# Nanobody substitutions against a medaka immunoglobulin V-set protein

The target was an immunoglobulin V-set domain-containing protein from Oryzias latipes, and the binder was a 120-residue nanobody. All structures and outcomes here were computed, and none was checked by experiment.

Target sequence: SSFAFLYEINIEGFEGEQTSFLCSHKLASSRKKYFCKDPCNKDEDILATVVPGGRTVKGRLSLKDFGDGVFSVTFNPLQLSDTHLYYCAVERLGFVTYTSVDIRVQKGAWIIISSYYDLSYSVIYVLINWRENQLL

Starting design: QVQLQESGGGLVQAGGSLRLSCAASGSIRSILVTGWYRQAPGKQRELLASIFADGRPYYADSVKDRFTISRDNAKNTVYLQINSLKPEDTAVYYCNSYAWTRSGYFTDYWGQGTQVTVSS

Numbering is sequential along each chain and follows no antibody scheme. The starting design lay across the target's strands and neighbouring loops, centred on target Phe66. Binder Val33 in CDR1, Leu47 in the framework, Phe52 in CDR2 and Tyr98 in CDR3 gathered around that residue, while binder Ser50 hydrogen-bonded to its backbone. Binder Leu32 and Tyr98 extended the nonpolar patch over target Leu22.

Polar contacts bordered this patch. Binder Arg56 formed a salt bridge with target Asp68, binder Asn96 and Asp108 engaged target Lys64, and CDR3 also reached target Gln18 and Ser20. Each round was compared with the reference, the best design up to that point.

## Round 1: Leu32Phe+Ser50Lys

With Leu32Phe+Ser50Lys, predicted affinity was sharply lowered relative to the starting design. Binder Leu32 had rested against target Leu22, and Ser50 in CDR2 had bonded to the backbone of target Phe66. The variant could not be placed reliably, so its contacts were unknown. Both substitutions added bulk and one added charge, possibly crowding the patch, but this round could not separate their effects.

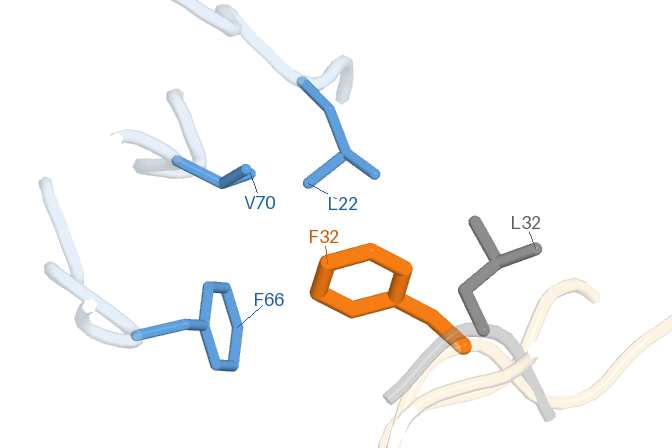
Leu32Phe near target Leu22, Phe66 and Val70, with the old side chain gray, the new one orange and target residues blue. The close-ups each come from a single predicted structure, whose polar contacts are dashed; some don't hold up in repeat predictions, and the text doesn't count them.

## Round 2: Ser50Leu

If Ser50Leu were made, binding would be expected to be severely compromised. Leucine lacks the hydroxyl that had bonded to the backbone of target Phe66, and no dependable binding mode emerged. Although the surroundings were largely nonpolar, the position probably needed that hydrogen bond, a small side chain, or both.

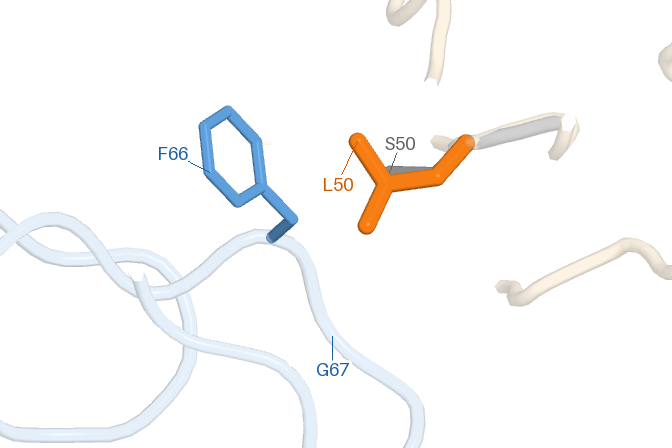
Ser50Leu overlaid on the reference pose, beside target Phe66 and Gly67.

## Round 3: Ser50Gly+Thr107Leu

The Ser50Gly+Thr107Leu substitutions greatly reduced predicted affinity. Binder Thr107 in CDR3 had only grazed target Gln18, whereas Ser50 had bonded at the centre of the site. The variant's placement was uncertain. Glycine could not have crowded target Phe66, so the result was consistent with a need for the serine hydroxyl, although Leu107 may have contributed.

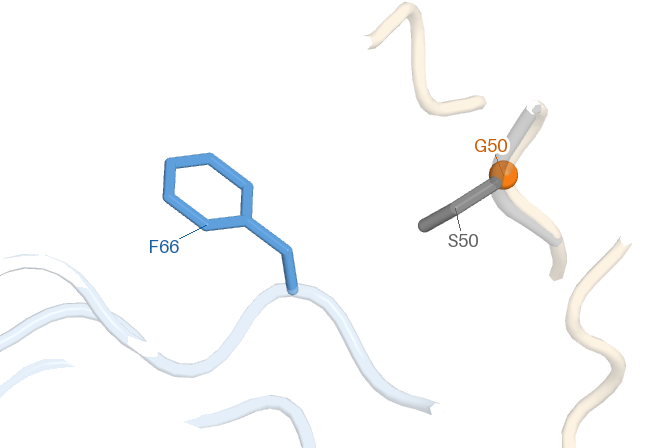
Ser50Gly overlaid on the reference pose, beside target Phe66.

## Round 4: Phe52Tyr+Tyr105Arg

For modelled binding, Phe52Tyr+Tyr105Arg was very harmful. Binder Phe52 had lain against target Phe66, Asp68 and Val70, and Tyr105 in CDR3 against target Gln18. No trustworthy complex was obtained for the variant. An added hydroxyl at 52 could be costly if buried without a partner, but its effect could not be told apart from that of the new charge at 105.

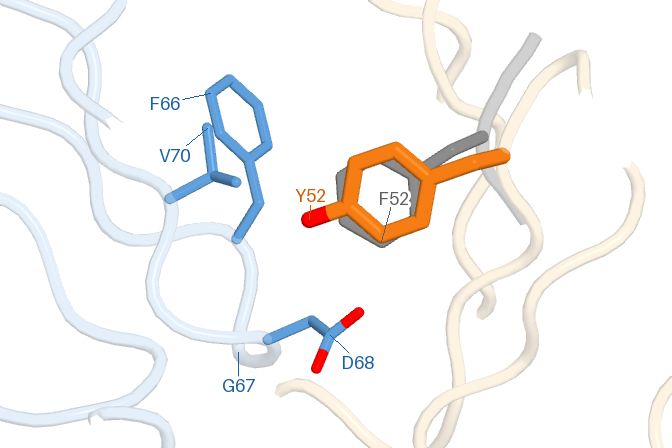
Phe52Tyr with target Phe66, Gly67, Asp68 and Val70.

## Round 5: Trp100Gln

Trp100Gln appeared to improve predicted binding, and this variant became the reference. Neither residue at this CDR3 position kept a consistent contact with the target, and elsewhere binder Phe52 lost its contact with target Phe66. The contacts therefore did not explain the gain. A smaller polar side chain may simply have suited the loop better than a large aromatic one with no partner on the target.

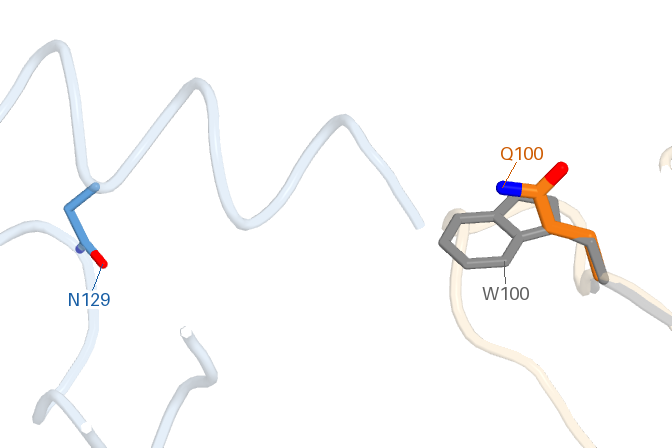
Trp100Gln with target Asn129.

## Round 6: Ser50Tyr+Phe52Arg

With Ser50Tyr+Phe52Arg, computed affinity fell far below that of the reference. There, binder Ser50 still bonded to the backbone of target Phe66, and Phe52 leaned on target Asp68 and Val70. The variant had no well-defined position on the target. Arginine might in principle pair with Asp68, but a bulky ring at 50 together with a charge at 52 probably fitted poorly at the centre of the interface.

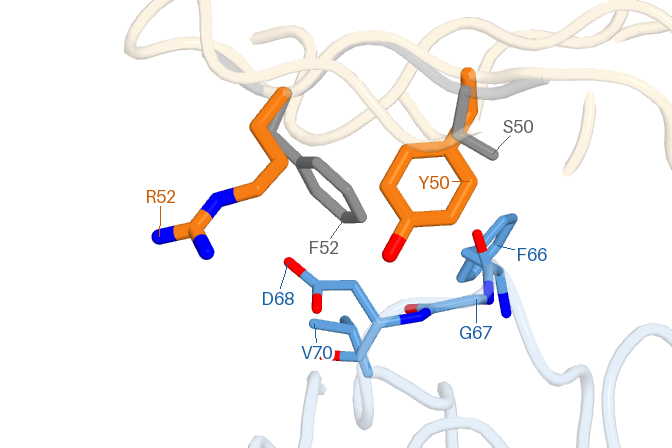
Ser50Tyr+Phe52Arg overlaid on the reference pose, with target Phe66, Gly67, Asp68 and Val70.

## Round 7: Leu32Phe

Made alone, Leu32Phe was predicted to compromise binding. The new ring in CDR1 still met target Leu22, as leucine had, but the binder shifted and its Arg56 gained packing against target Asp68. The shift suggested that the larger, flatter side chain did not fit the existing arrangement. Keeping a hydrophobic contact was evidently not enough.

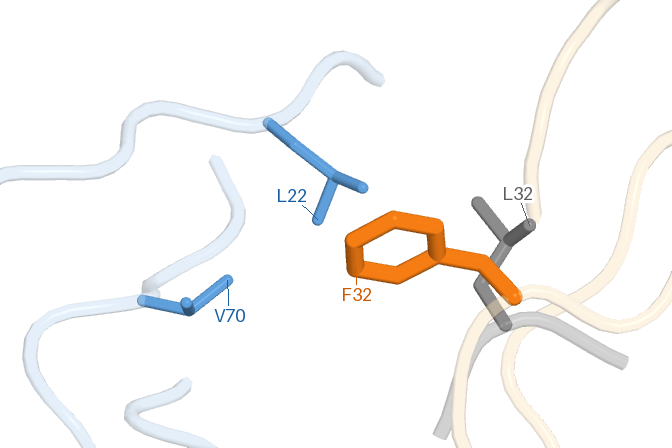
Leu32Phe beside target Leu22 and Val70.

## Round 8: Tyr105Lys+Phe106Asn

The Tyr105Lys+Phe106Asn substitutions enhanced predicted affinity and joined Trp100Gln in the reference. Binder position 105 only brushed target Gln18, both before and after. At 106, asparagine kept the main-chain hydrogen bond to Gln18, settled against target Ser20 and added a hydrogen bond to its backbone. Elsewhere, binder Phe52 recovered its contact with target Phe66, and Arg56 gained packing against target Asp68.

A short amide is well suited to bonding with the exposed backbone of a strand. That made Asn106 a plausible source of the gain, although no variant isolated it.

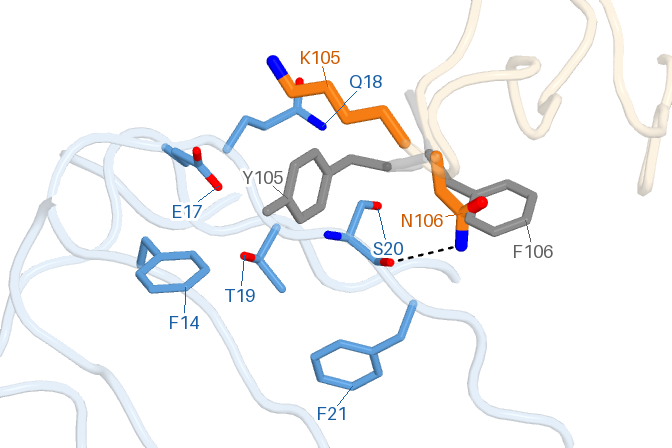
Tyr105Lys+Phe106Asn with target Phe14, Glu17, Gln18, Thr19, Ser20 and Phe21.

## Round 9: Tyr98Arg

For predicted binding, Tyr98Arg was severely harmful. In the reference, binder Tyr98 nestled among target Ser20, Leu22, Phe66 and Ser72, hydrogen-bonding to Ser20 and the backbone of Phe21. The arginine variant could not be positioned with any certainty. Arginine can donate hydrogen bonds, but its flexible, charged side chain was probably a poor replacement for a ring lying between nonpolar residues.

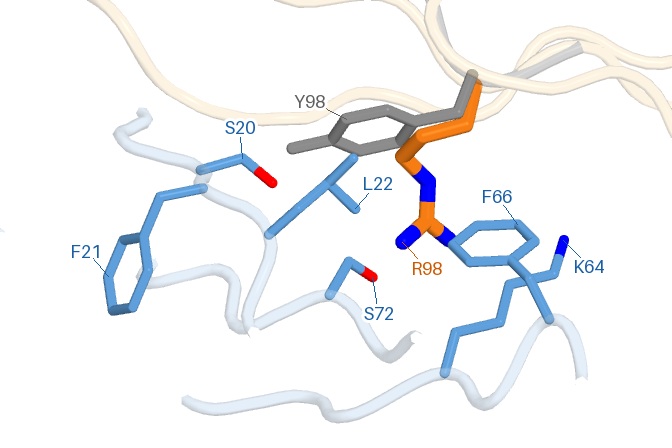
Tyr98Arg overlaid on the reference pose, with target Ser20, Phe21, Leu22, Lys64, Phe66 and Ser72.

## Round 10: Tyr98Phe

Tyr98Phe appeared to impair modelled binding. The ring still sat among target Ser20, Phe21, Leu22, Phe66 and Ser72, but its hydrogen bonds disappeared with the hydroxyl. Binder Asn106 also lost its bond to the backbone of target Ser20. The penalty was smaller than with arginine, suggesting that the ring supplied the fit while the hydroxyl secured the neighbouring polar contacts.

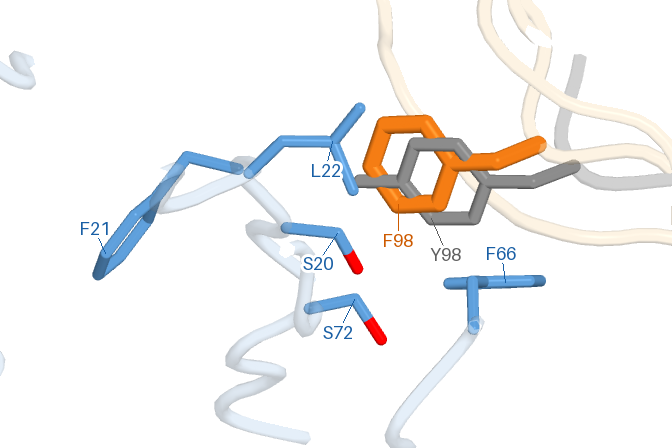
Tyr98Phe among target Ser20, Phe21, Leu22, Phe66 and Ser72.

## Round 11: Leu32Phe+Asp54Asn

Relative to the reference, Leu32Phe+Asp54Asn lowered predicted affinity. Binder position 32 stayed against target Leu22, and position 54 in CDR2 had no lasting target contact in either form. Elsewhere, binder Arg56 lost its packing against target Asp68, and binder Asn96 lost its hydrogen bond to target Lys64. The result agreed with the cost of Leu32Phe alone in round 7, leaving the effect of Asp54Asn unresolved.

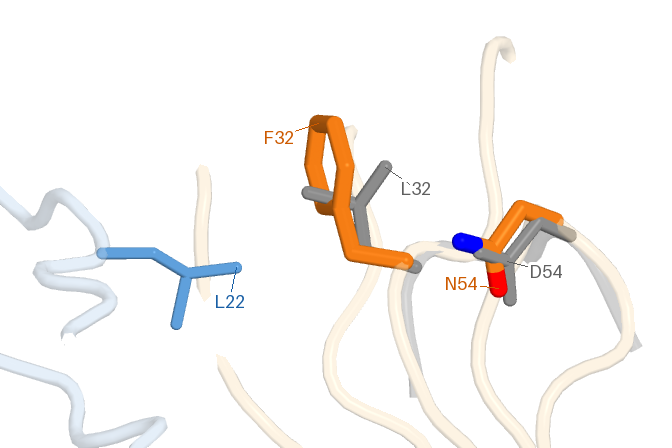
Leu32Phe+Asp54Asn with target Leu22.

## Round 12: Pro57Thr+Ala99Leu+Lys105Ser

If Pro57Thr+Ala99Leu+Lys105Ser were made, binding would be expected to improve, and all three were carried into the reference. Binder positions 57 in CDR2 and 99 in CDR3 had no persistent target contact before or after. Ser105 gave up the faint contact that lysine had made with target Gln18, and binder Arg56 lost its packing against target Asp68 while keeping the salt bridge.

These contacts did not account for the gain. An effect on loop shape was possible, since the substitutions adjoined interface residues, but none could be credited individually.

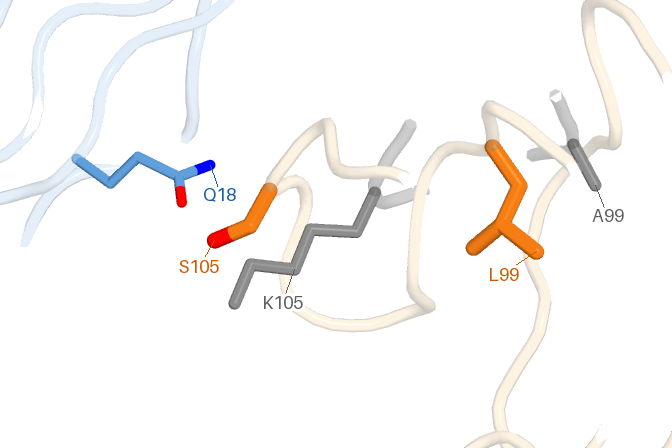
Ala99Leu+Lys105Ser with target Gln18.

## Round 13: Tyr98Phe+Thr107Gly

The Tyr98Phe+Thr107Gly substitutions strongly reduced computed affinity. Binder Phe98 again kept the ring contacts without the hydrogen bonds to target Ser20 and Phe21. Gly107 skimmed target Gln18, as threonine had, and also Ser20, while binder Tyr58 lost contact with target Asp68. The drop exceeded that in round 10, perhaps because glycine loosened CDR3, although the reference had also changed in between.

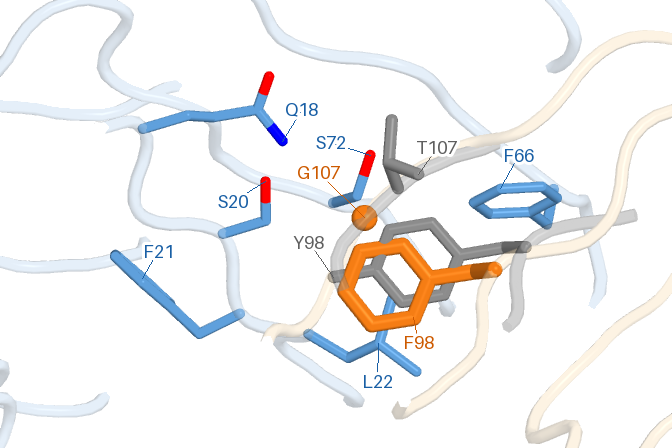
Tyr98Phe+Thr107Gly with target Gln18, Ser20, Phe21, Leu22, Phe66 and Ser72.

## Round 14: Phe52Leu+Asn96Lys+Tyr98Trp

For modelled binding, Phe52Leu+Asn96Lys+Tyr98Trp was highly damaging. Binder Phe52 and Tyr98 had both bordered target Phe66, and Asn96 had hydrogen-bonded to target Lys64. No reliable arrangement emerged from which to read new contacts. Repulsion between the lysines, loss of the ring at 52 and excess bulk at 98 were all possible causes.

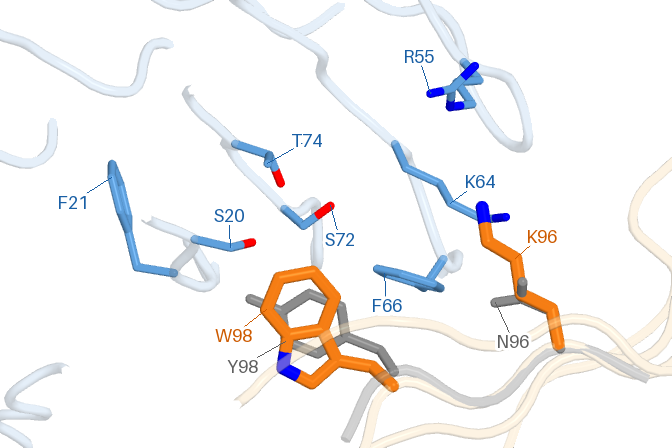
Asn96Lys+Tyr98Trp overlaid on the reference pose, with target Ser20, Phe21, Arg55, Lys64, Phe66, Ser72 and Thr74.

## Round 15: Val33Ile+Tyr58Trp+Tyr98Leu

Val33Ile+Tyr58Trp+Tyr98Leu appeared to impair predicted binding severely. Binder Ile33 kept its contact with target Phe66 and reached Leu22. Trp58 in CDR2 stayed against target Gly67 and Asp68 and added a hydrogen bond to Ser29. Binder Leu98, however, touched only target Ser20 and Leu22, without the tyrosine's hydrogen bonds.

The binder also shifted. Its Ser50 pressed against target Phe66 and its Tyr37 met target Arg55, but its Arg45 came close to that same positive residue. Binder Leu32 parted from target Leu22, and binder Asn96 and Asn106 lost their bonds to target Lys64 and Gln18, respectively. The added contacts apparently could not offset this wider disruption.

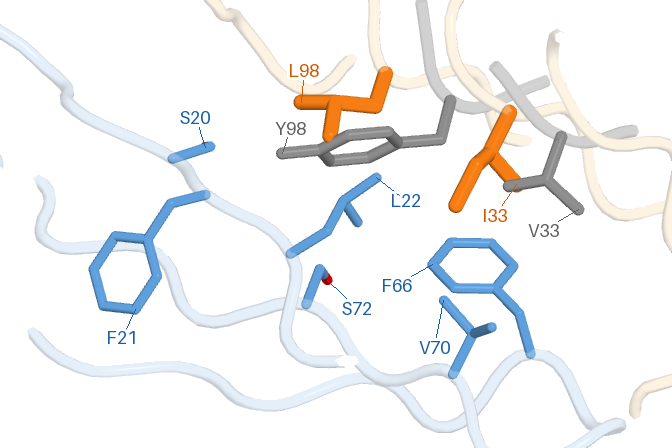
Val33Ile+Tyr98Leu with target Ser20, Phe21, Leu22, Phe66, Val70 and Ser72.

## The final design

The best design came from round 12 and carried Pro57Thr+Ala99Leu+Trp100Gln+Tyr105Ser+Phe106Asn relative to the start. Its predicted binding was far better than that of the starting design, and its interface was modelled with confidence.

Final sequence: QVQLQESGGGLVQAGGSLRLSCAASGSIRSILVTGWYRQAPGKQRELLASIFADGRTYYADSVKDRFTISRDNAKNTVYLQINSLKPEDTAVYYCNSYLQTRSGSNTDYWGQGTQVTVSS

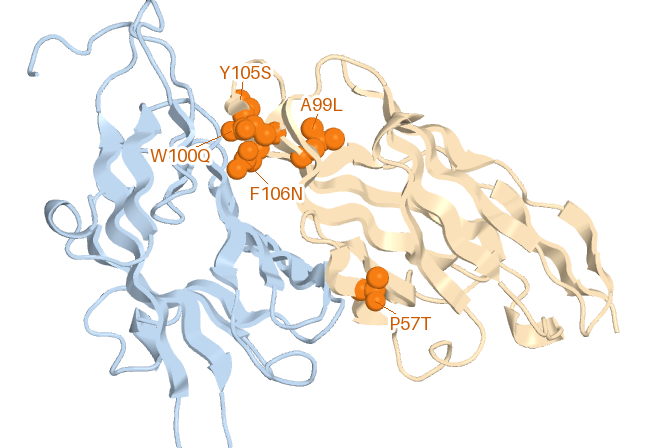
The final complex, with the target pale blue, the binder pale orange and side chains that differ from the start as orange spheres.

## What this target wants from a binder

The predictions favored preserving the core over target Phe66 and Leu22. The clearest preferences in the binder were for tyrosine at 98, combining a ring with a hydrogen-bonding hydroxyl, for a small serine at 50 bonded to the target backbone, and for leucine over phenylalanine at 32. Binder Val33, Leu47, Phe52 and Tyr58 completed the packing, though none was tested alone.

Around that core, the favored design kept binder Arg56 opposite target Asp68, and binder Asn96 and Asp108 opposite target Lys64. A short amide at 106 added a bond to the backbone of target Ser20. The other retained substitutions lay at binder positions 57, 99, 100 and 105, which made little or no target contact when changed.

The predictions thus favored varying the loops beside the interface. They disfavored every variant that replaced binder Ser50, Phe52 or Tyr98, or that put a ring at 32.